Researcher: The starting design is a nanobody against copper resistance protein C from a Gammaproteobacteria bacterium.

Target: MNLTKMIKACSCMLIFSSVMLVQAHTALKESTPGDGITIKVAPSHIDLVFNGPVRLIKLDLKAPDHEMPTSFQVQIDPTSNYRVETPNMHPGKFTVEWAAIGADGHTVTNAFSFTVDPNVTGD

Starting design: QVQLVESGGGLVQPRGSLRLSCAASGFTSNIIFMSWYRQAPGKEREMVSTILVSSGATNYSDSVKGRFTISRDNAKNTVYLHMNSLKPEDTAVYYCNALTLSSNPWGQGTQVTVSS

Here is the predicted structure of the unmutated complex.
């Protein structure tokens, strides 16, 4: 087989050697506020973005001394994006505890935290 | 803490109907969702239908929409699956599932067989 035929065969093989896409498991992809960040101004809402449709079954917002109310309500239809309205938040550390059920019927439970500090620099 | 017992499975002819029941007992006041799943031989378990206990809202897989209806008896902690226009591909073990914040129990299943 001459060099030209080998090069063309390799080029065709490279074109057909497509990378397999790896399917991600159901997980929280990102939150706003992000986990562990410090922000200057209290947020008016919390956003959760999952890597696929889930049913969010718990979202608890905790201040250092007490639990705070939110607009969270359980919904029947799964979605990958959730926005939950929050009350006024005084400076301090807050923890969001959440739970969701994925398409496979398994639950995922986790938490993240953020800090509201009006004195943070770099704004 | 929540126990689930399914009943109502059996052998049925094509285009027939069955009603499955799932009786929940134990600490049932915290149930968020009750669901029906099914598993055919050699296949993965798949969701069939779900009901949100607080509102009565329902959701169905595409394969059963228009043929199956989930309902709940508020007084008896019992969920039903009304299956109409049954097809051989509906043959499976049907499982009841309940979801709380702390648990996700399953029933033992009830066999539904649709003859050809």
């Amino acid at each position: 087989m001459n060099l030209t035929k080998m090069i063309k065969a390799c080029s065709c093989m490279l074109i057909f050697s497509s990378v397999m896409l790896v399917q991600a498991h159901t997980a929280l992809k990102e939150s706003t506020p992000g986990d562990g960040i410090t922000i200057k101004v209290a947020p008016s809402h919390i956003d959760l973005v999952f890597n696929g449709p889930v049913r969010l079954i718990k979202l608890d917002l905790k201040a250092p001394d007490h639990e705070m109310p939110t607009s969270f309500q359980v919904q029947i239809d799964p979605t990958s994006n959730y926005r939950v309205e929050t009350p006024n938040m005084h400076p301090g550390k807050f923890t969001v505890e959440w739970a969701a059920i994925g398409a496979d019927g398994h639950t995922v439970t986790n938490a993240f935290s953020f800090t509201v500090d009006p004195n943070v620099t770099g704004d | 803490q929540v126990q689930l017992v399914e009943s109502g499975g059996g052998l049925v002819q094509p285009r027939g109907s069955l009603r499955l029941s799932c009786a929940a007992s134990g600490f049932t006041s915290n149930i968020i969702f009750m669901s029906w799943y099914r598993q055919a031989p050699g296949k993965e378990r798949e969701m069939v239908s779900t009901i949100l206990v607080s509102s009565g809202a329902t959701n169905y897989s595409d394969s059963v929409k228009g043929r199956f209806t989930i309902s709940r008896d508020n007084a008896k902690n019992t969920v039903y699956l009304h299956m109409n226009s049954l097809k051989p591909e509906d043959t499976a073990v049907y499982y009841c599932n309940a979801l709380t914040l702390s648990s996700n129990p399953w029933g033992q299943g009830t066999q539904v067989t649709v003859s050809s």

Numbering runs sequentially along each chain, without an antibody scheme. How does the binder sit?

Modeller: Its CDR1 residues I32 and F33 and CDR2 residues T50, L52, A57 and N59 cover a largely hydrophobic target patch formed by R55, I57, V74 and I76, with N59 hydrogen-bonding to target D77. In CDR3, L99 and L101 reach target I57, K58, I101 and T107, while N104 and framework Y37 meet target G105. All structures and outcomes here are computed, and none is confirmed by experiment.

Researcher: What does I32R do in CDR1?

Modeller: It is predicted to bind more weakly. Isoleucine rests against target V74, whereas arginine only grazes it, and binder F33, L52 and A57 lose target I76. New hydrogen bonds form elsewhere but apparently cannot replace that hydrophobic packing.

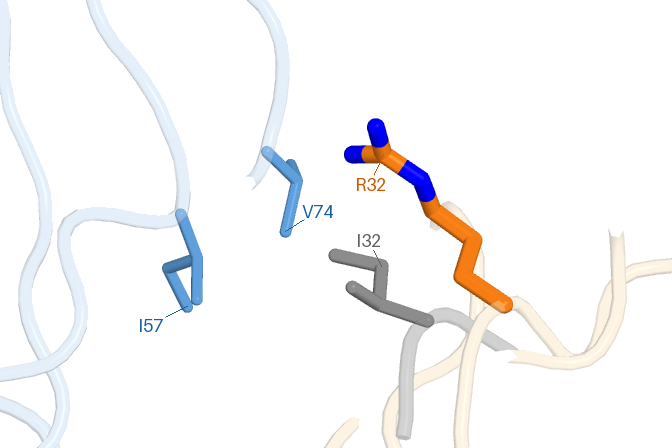
I32R near target I57 and V74, with the old side chain gray, the new one orange and target residues blue. The close-ups each come from a single predicted structure, whose polar contacts are dashed; the text goes by what most predictions agree on, which may be fewer bonds.

Researcher: And L101G in CDR3?

Modeller: The mutation is predicted to be harmless, but no improvement, so the parent stays. Glycine gives up leucine's contacts with target I57 and K58. Binder F33 gains target I101 and T50 bonds to target R55, which may compensate, though packing around target I76 thins.

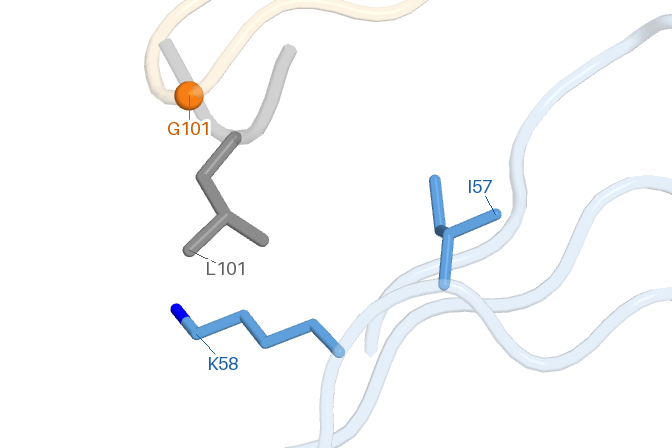
L101G with target I57 and K58.

Researcher: How about T50P/T58I in CDR2?

Modeller: This design is a far poorer predicted binder. In the parent, T50 lies against target R55 and I76, and T58 brushes I76; the mutant cannot be placed reliably. Proline may distort the backbone, but the two mutations cannot be separated.

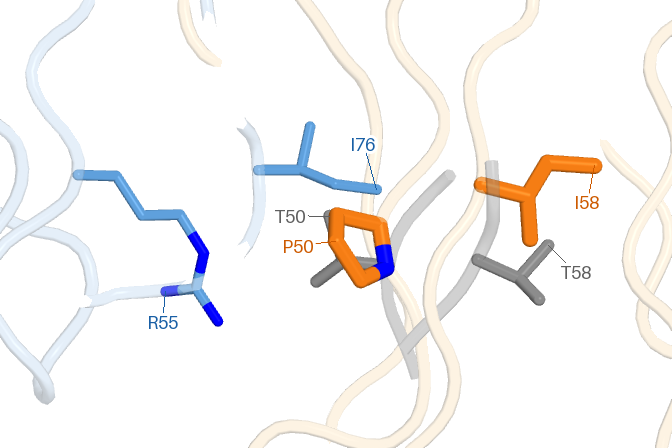
T50P/T58I with target R55 and I76.

Researcher: What about L101A?

Modeller: It is predicted to be harmful. Alanine loses target I57 and K58, and binder L99 leaves target T107, despite added hydrogen bonds elsewhere. The contacts do not clearly explain why alanine fares worse than glycine.

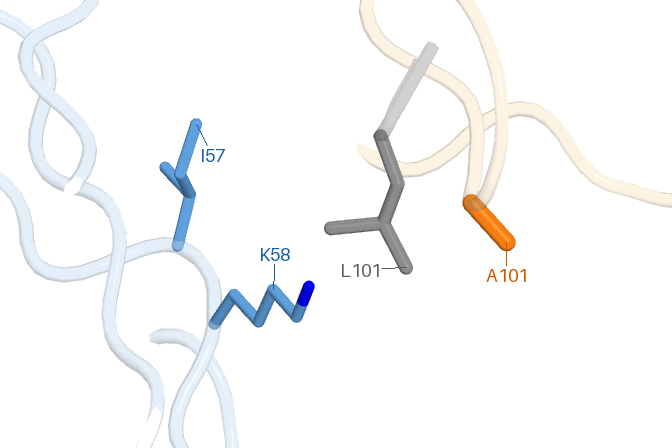
L101A with target I57 and K58.

Researcher: What happens with T50V/I51F in CDR2?

Modeller: The pair is predicted to bind more tightly and becomes the parent. Valine keeps threonine's contacts with target R55 and I76, while F51 gives up isoleucine's slight touch on I76. Binder N59 now hydrogen-bonds to target R55, framework R45 bonds to the backbone of target D104, and N104 meets target T107. The gain may be indirect, and neither mutation alone can be credited.

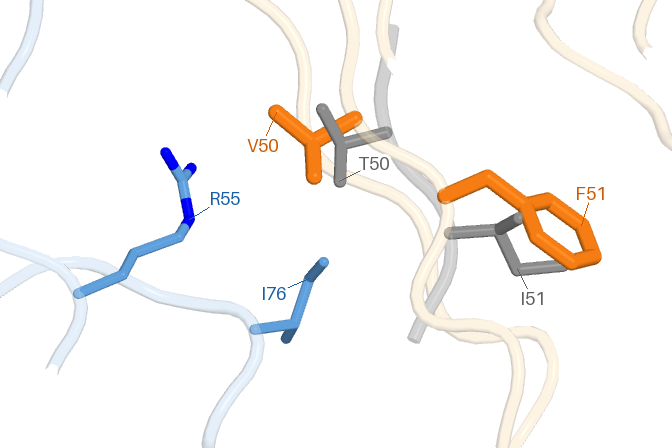
T50V/I51F with target R55 and I76.

Researcher: And T100S in CDR3?

Modeller: This is a better predicted binder, so S100 is carried forward. Threonine only skims target I57, serine makes no lasting contact, and binder N104 stops resting on target T107. The contacts do not account for the gain.

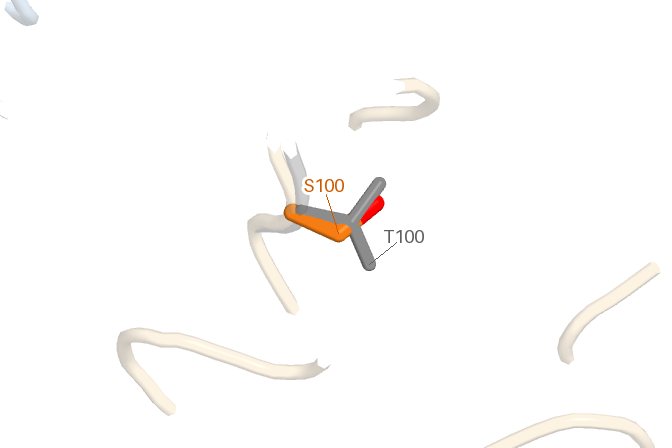
T100S, with no target residue close enough to be drawn.

Researcher: What does N30S/L101Y do?

Modeller: Weaker binding is predicted, and the parent stands. Position 30 in CDR1 stays clear of the target either way. Tyrosine keeps target K58 but loses I57, while binder N104 regains target T107. The ring may fit poorly, although N30S could also contribute.

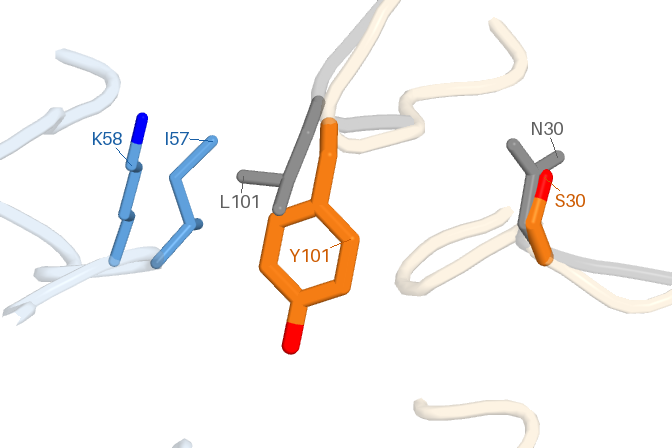
N30S/L101Y with target I57 and K58.

Researcher: What about the reversion V50T?

Modeller: Predicted binding is about unchanged, so valine stays. The similarly shaped threonine still contacts target R55 and I76, and its hydroxyl bonds to R55 as binder N59 loses its own bond there. This hints that I51F mattered in the earlier pair, though it is never tried alone.

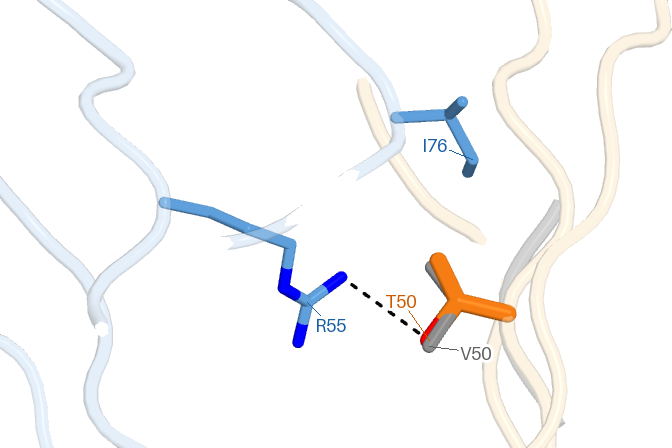
V50T with target R55 and I76.

Researcher: And L99A in CDR3?

Modeller: It is predicted to be helpful and joins the parent. Leucine contacts target I57 and I101, while alanine hardly reaches I101. However, binder I32 now meets target I57, F33 meets target I101, and N104 hydrogen-bonds to target T107. The smaller side chain plausibly lets its neighbours settle closer.

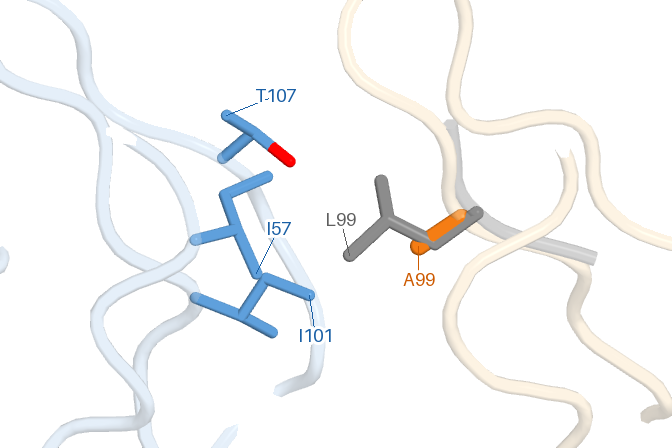
L99A with target I57, I101 and T107.

Researcher: How does F33E/L101F fare?

Modeller: It is predicted to bind much more weakly. Binder F33 spans target R55, I57, V74, I76 and I101. Glutamate forms a salt bridge with R55 and keeps I101, but abandons the others, while F101 keeps target K58 and loses I57. Stripping the ring from that hydrophobic patch is a likely cost, though both mutations may contribute.

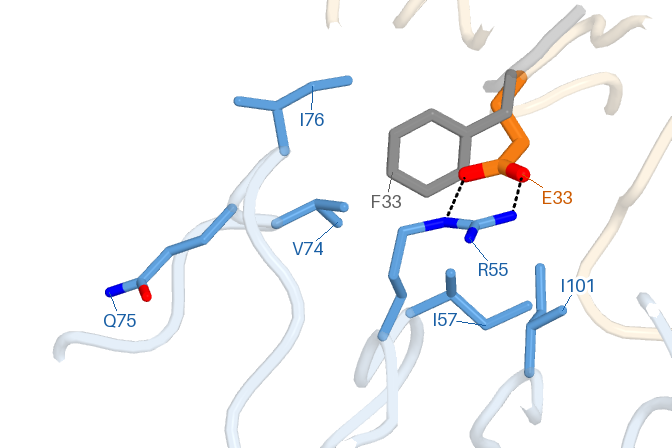
F33E with target R55, I57, V74, Q75, I76 and I101.

Researcher: What about L101V?

Modeller: The prediction is essentially level, and leucine is retained. Valine holds target K58 but lets go of I57, so that contact alone seems dispensable.

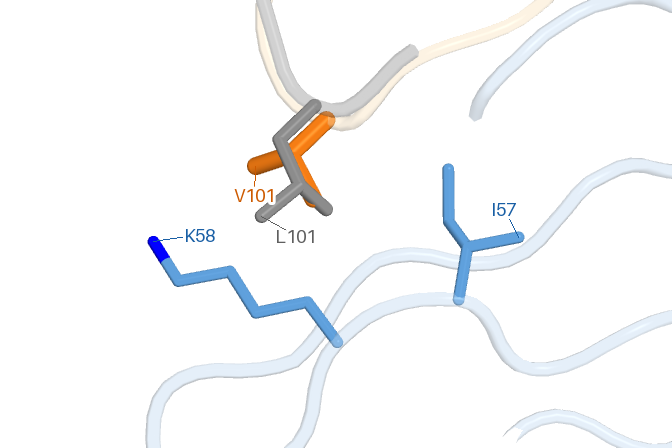
L101V with target I57 and K58.

Researcher: And F33W?

Modeller: This mutation is predicted to be very harmful. Tryptophan keeps all of phenylalanine's partners and adds target Q75, but binder V50 loses target R55. The larger ring may crowd the site, so touching more residues need not mean fitting better.

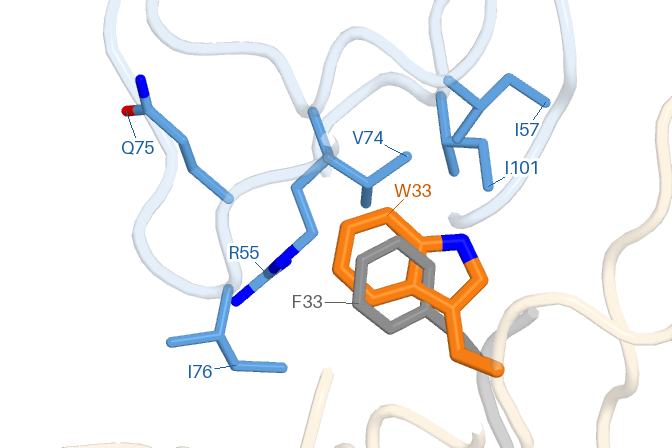
F33W with target R55, I57, V74, Q75, I76 and I101.

Researcher: What does F33Y/V50E do?

Modeller: It makes a much poorer predicted binder. Both residues keep their old contacts; tyrosine adds a hydrogen bond to the backbone of target Q75, and glutamate a salt bridge with target R55. Binder N59 loses its bond to target D77. Burying polar groups may cost more than the new bonds repay, but neither mutation is isolated.

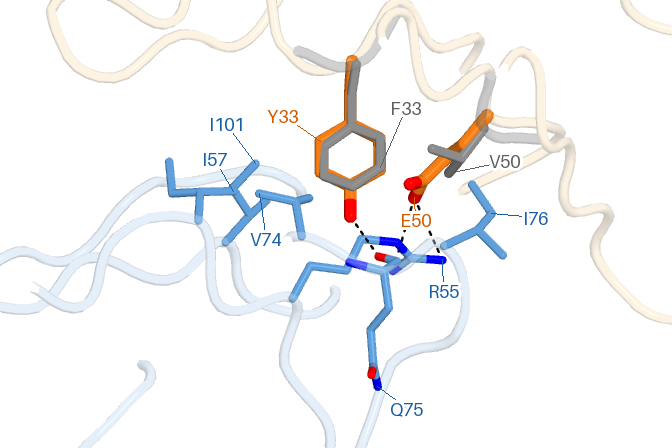
F33Y/V50E with target R55, I57, V74, Q75, I76 and I101.

Researcher: How about L52F/L101R, in CDR2 and CDR3?

Modeller: Far weaker binding is predicted. F52 keeps target I76 but trades V74 for Q75, and R101 leaves target I57 and K58 for a salt bridge with target D60. Binder I32, F33 and V50 lose target I57, I76 and R55, respectively. Either larger side chain could be unsettling the central packing.

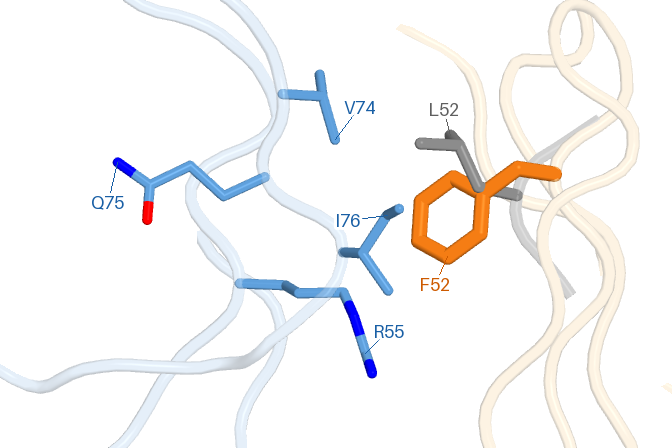
L52F with target R55, V74, Q75 and I76.

Researcher: And L52V?

Modeller: It is predicted to bind far more weakly. Leucine bridges target V74 and I76, whereas the shorter valine reaches only I76, and binder F33 and A57 lose I76. Leucine's length and shape seem to hold this cluster together.

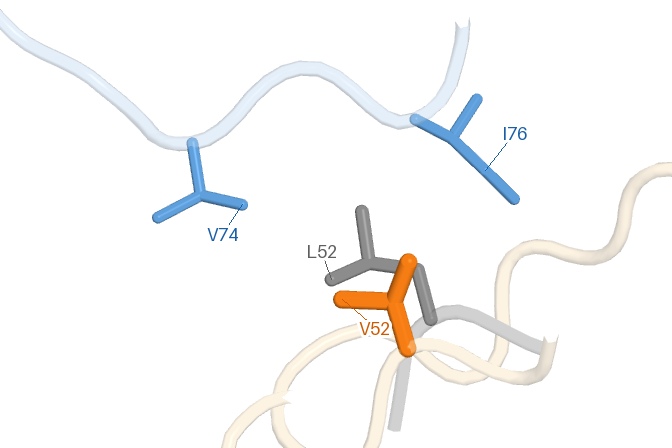
L52V with target V74 and I76.

Researcher: What happens with V50D?

Modeller: It is predicted to be harmless, with no gain, so the parent is kept. Aspartate loses target I76 but forms a salt bridge with target R55, which also gains hydrogen bonds from binder S35 and Y37. Binder F33 loses target I101, and N59 loses target D77. These gains and losses appear to cancel.

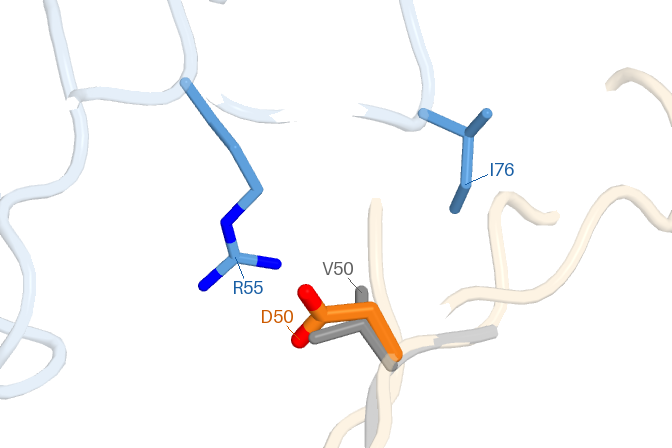
V50D with target R55 and I76.

Researcher: And N59V in CDR2?

Modeller: That is a poorer predicted binder. Valine still lies against target I76, but has no amide to hydrogen-bond with target R55 and D77, which probably explains the drop.

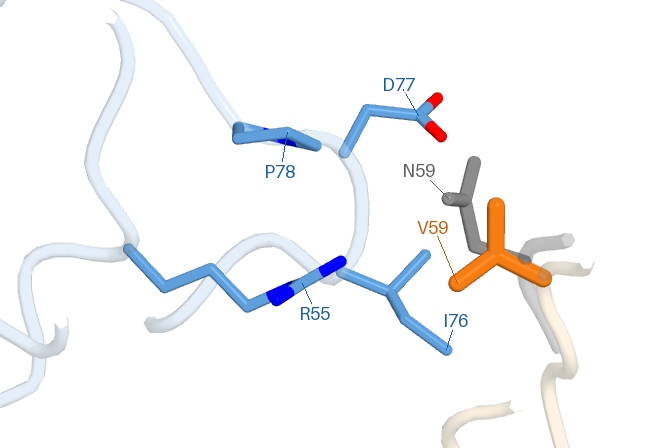
N59V with target R55, I76, D77 and P78.

Researcher: Which design is best overall?

Modeller: The one carrying T50V/I51F/L99A/T100S. It is predicted to bind far more tightly than the starting design, with a confidently modelled interface.

Final design: QVQLVESGGGLVQPRGSLRLSCAASGFTSNIIFMSWYRQAPGKEREMVSVFLVSSGATNYSDSVKGRFTISRDNAKNTVYLHMNSLKPEDTAVYYCNAASLSSNPWGQGTQVTVSS

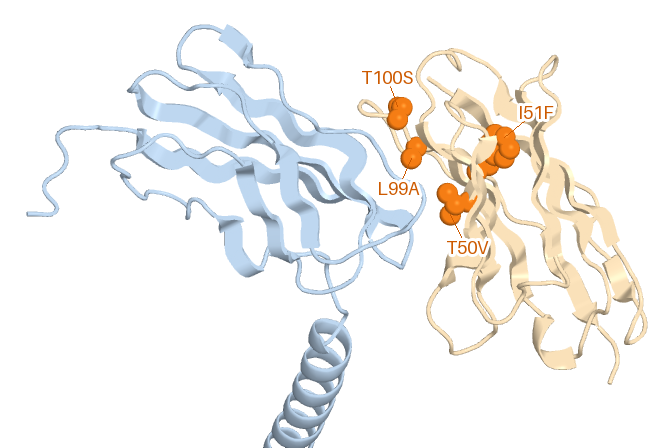
The final complex, with the target pale blue, the binder pale orange and side chains that differ from the start as orange spheres.

Researcher: So what does this target want from a binder?

Modeller: The predictions favor closely fitted hydrophobic side chains over target I57, V74, I76 and I101. On the binder, that means isoleucine at 32, phenylalanine at 33 and leucine at 52. A small residue at 99 appears to make room for this packing. F51 and S100 belong to the best design, though neither holds a contact with the target.

Polar groups are favored around the patch. Binder N59 bonds to target R55 and D77, R45 to the backbone of target D104, and N104 to target G105 and T107. Binder position 50, facing target R55, accepts valine, threonine or aspartate. Position 101 accepts leucine, valine or glycine, yet alanine fares worse, as does every paired design with a bulkier residue there.

The predictions argue against arginine at 32, tryptophan at 33 and valine at 52 or 59. Glutamate or tyrosine at 33, proline or glutamate at 50, and phenylalanine at 52 are also suspect, though seen only in pairs. No design that adds a salt bridge improves predicted binding, so preserving the hydrophobic fit comes first.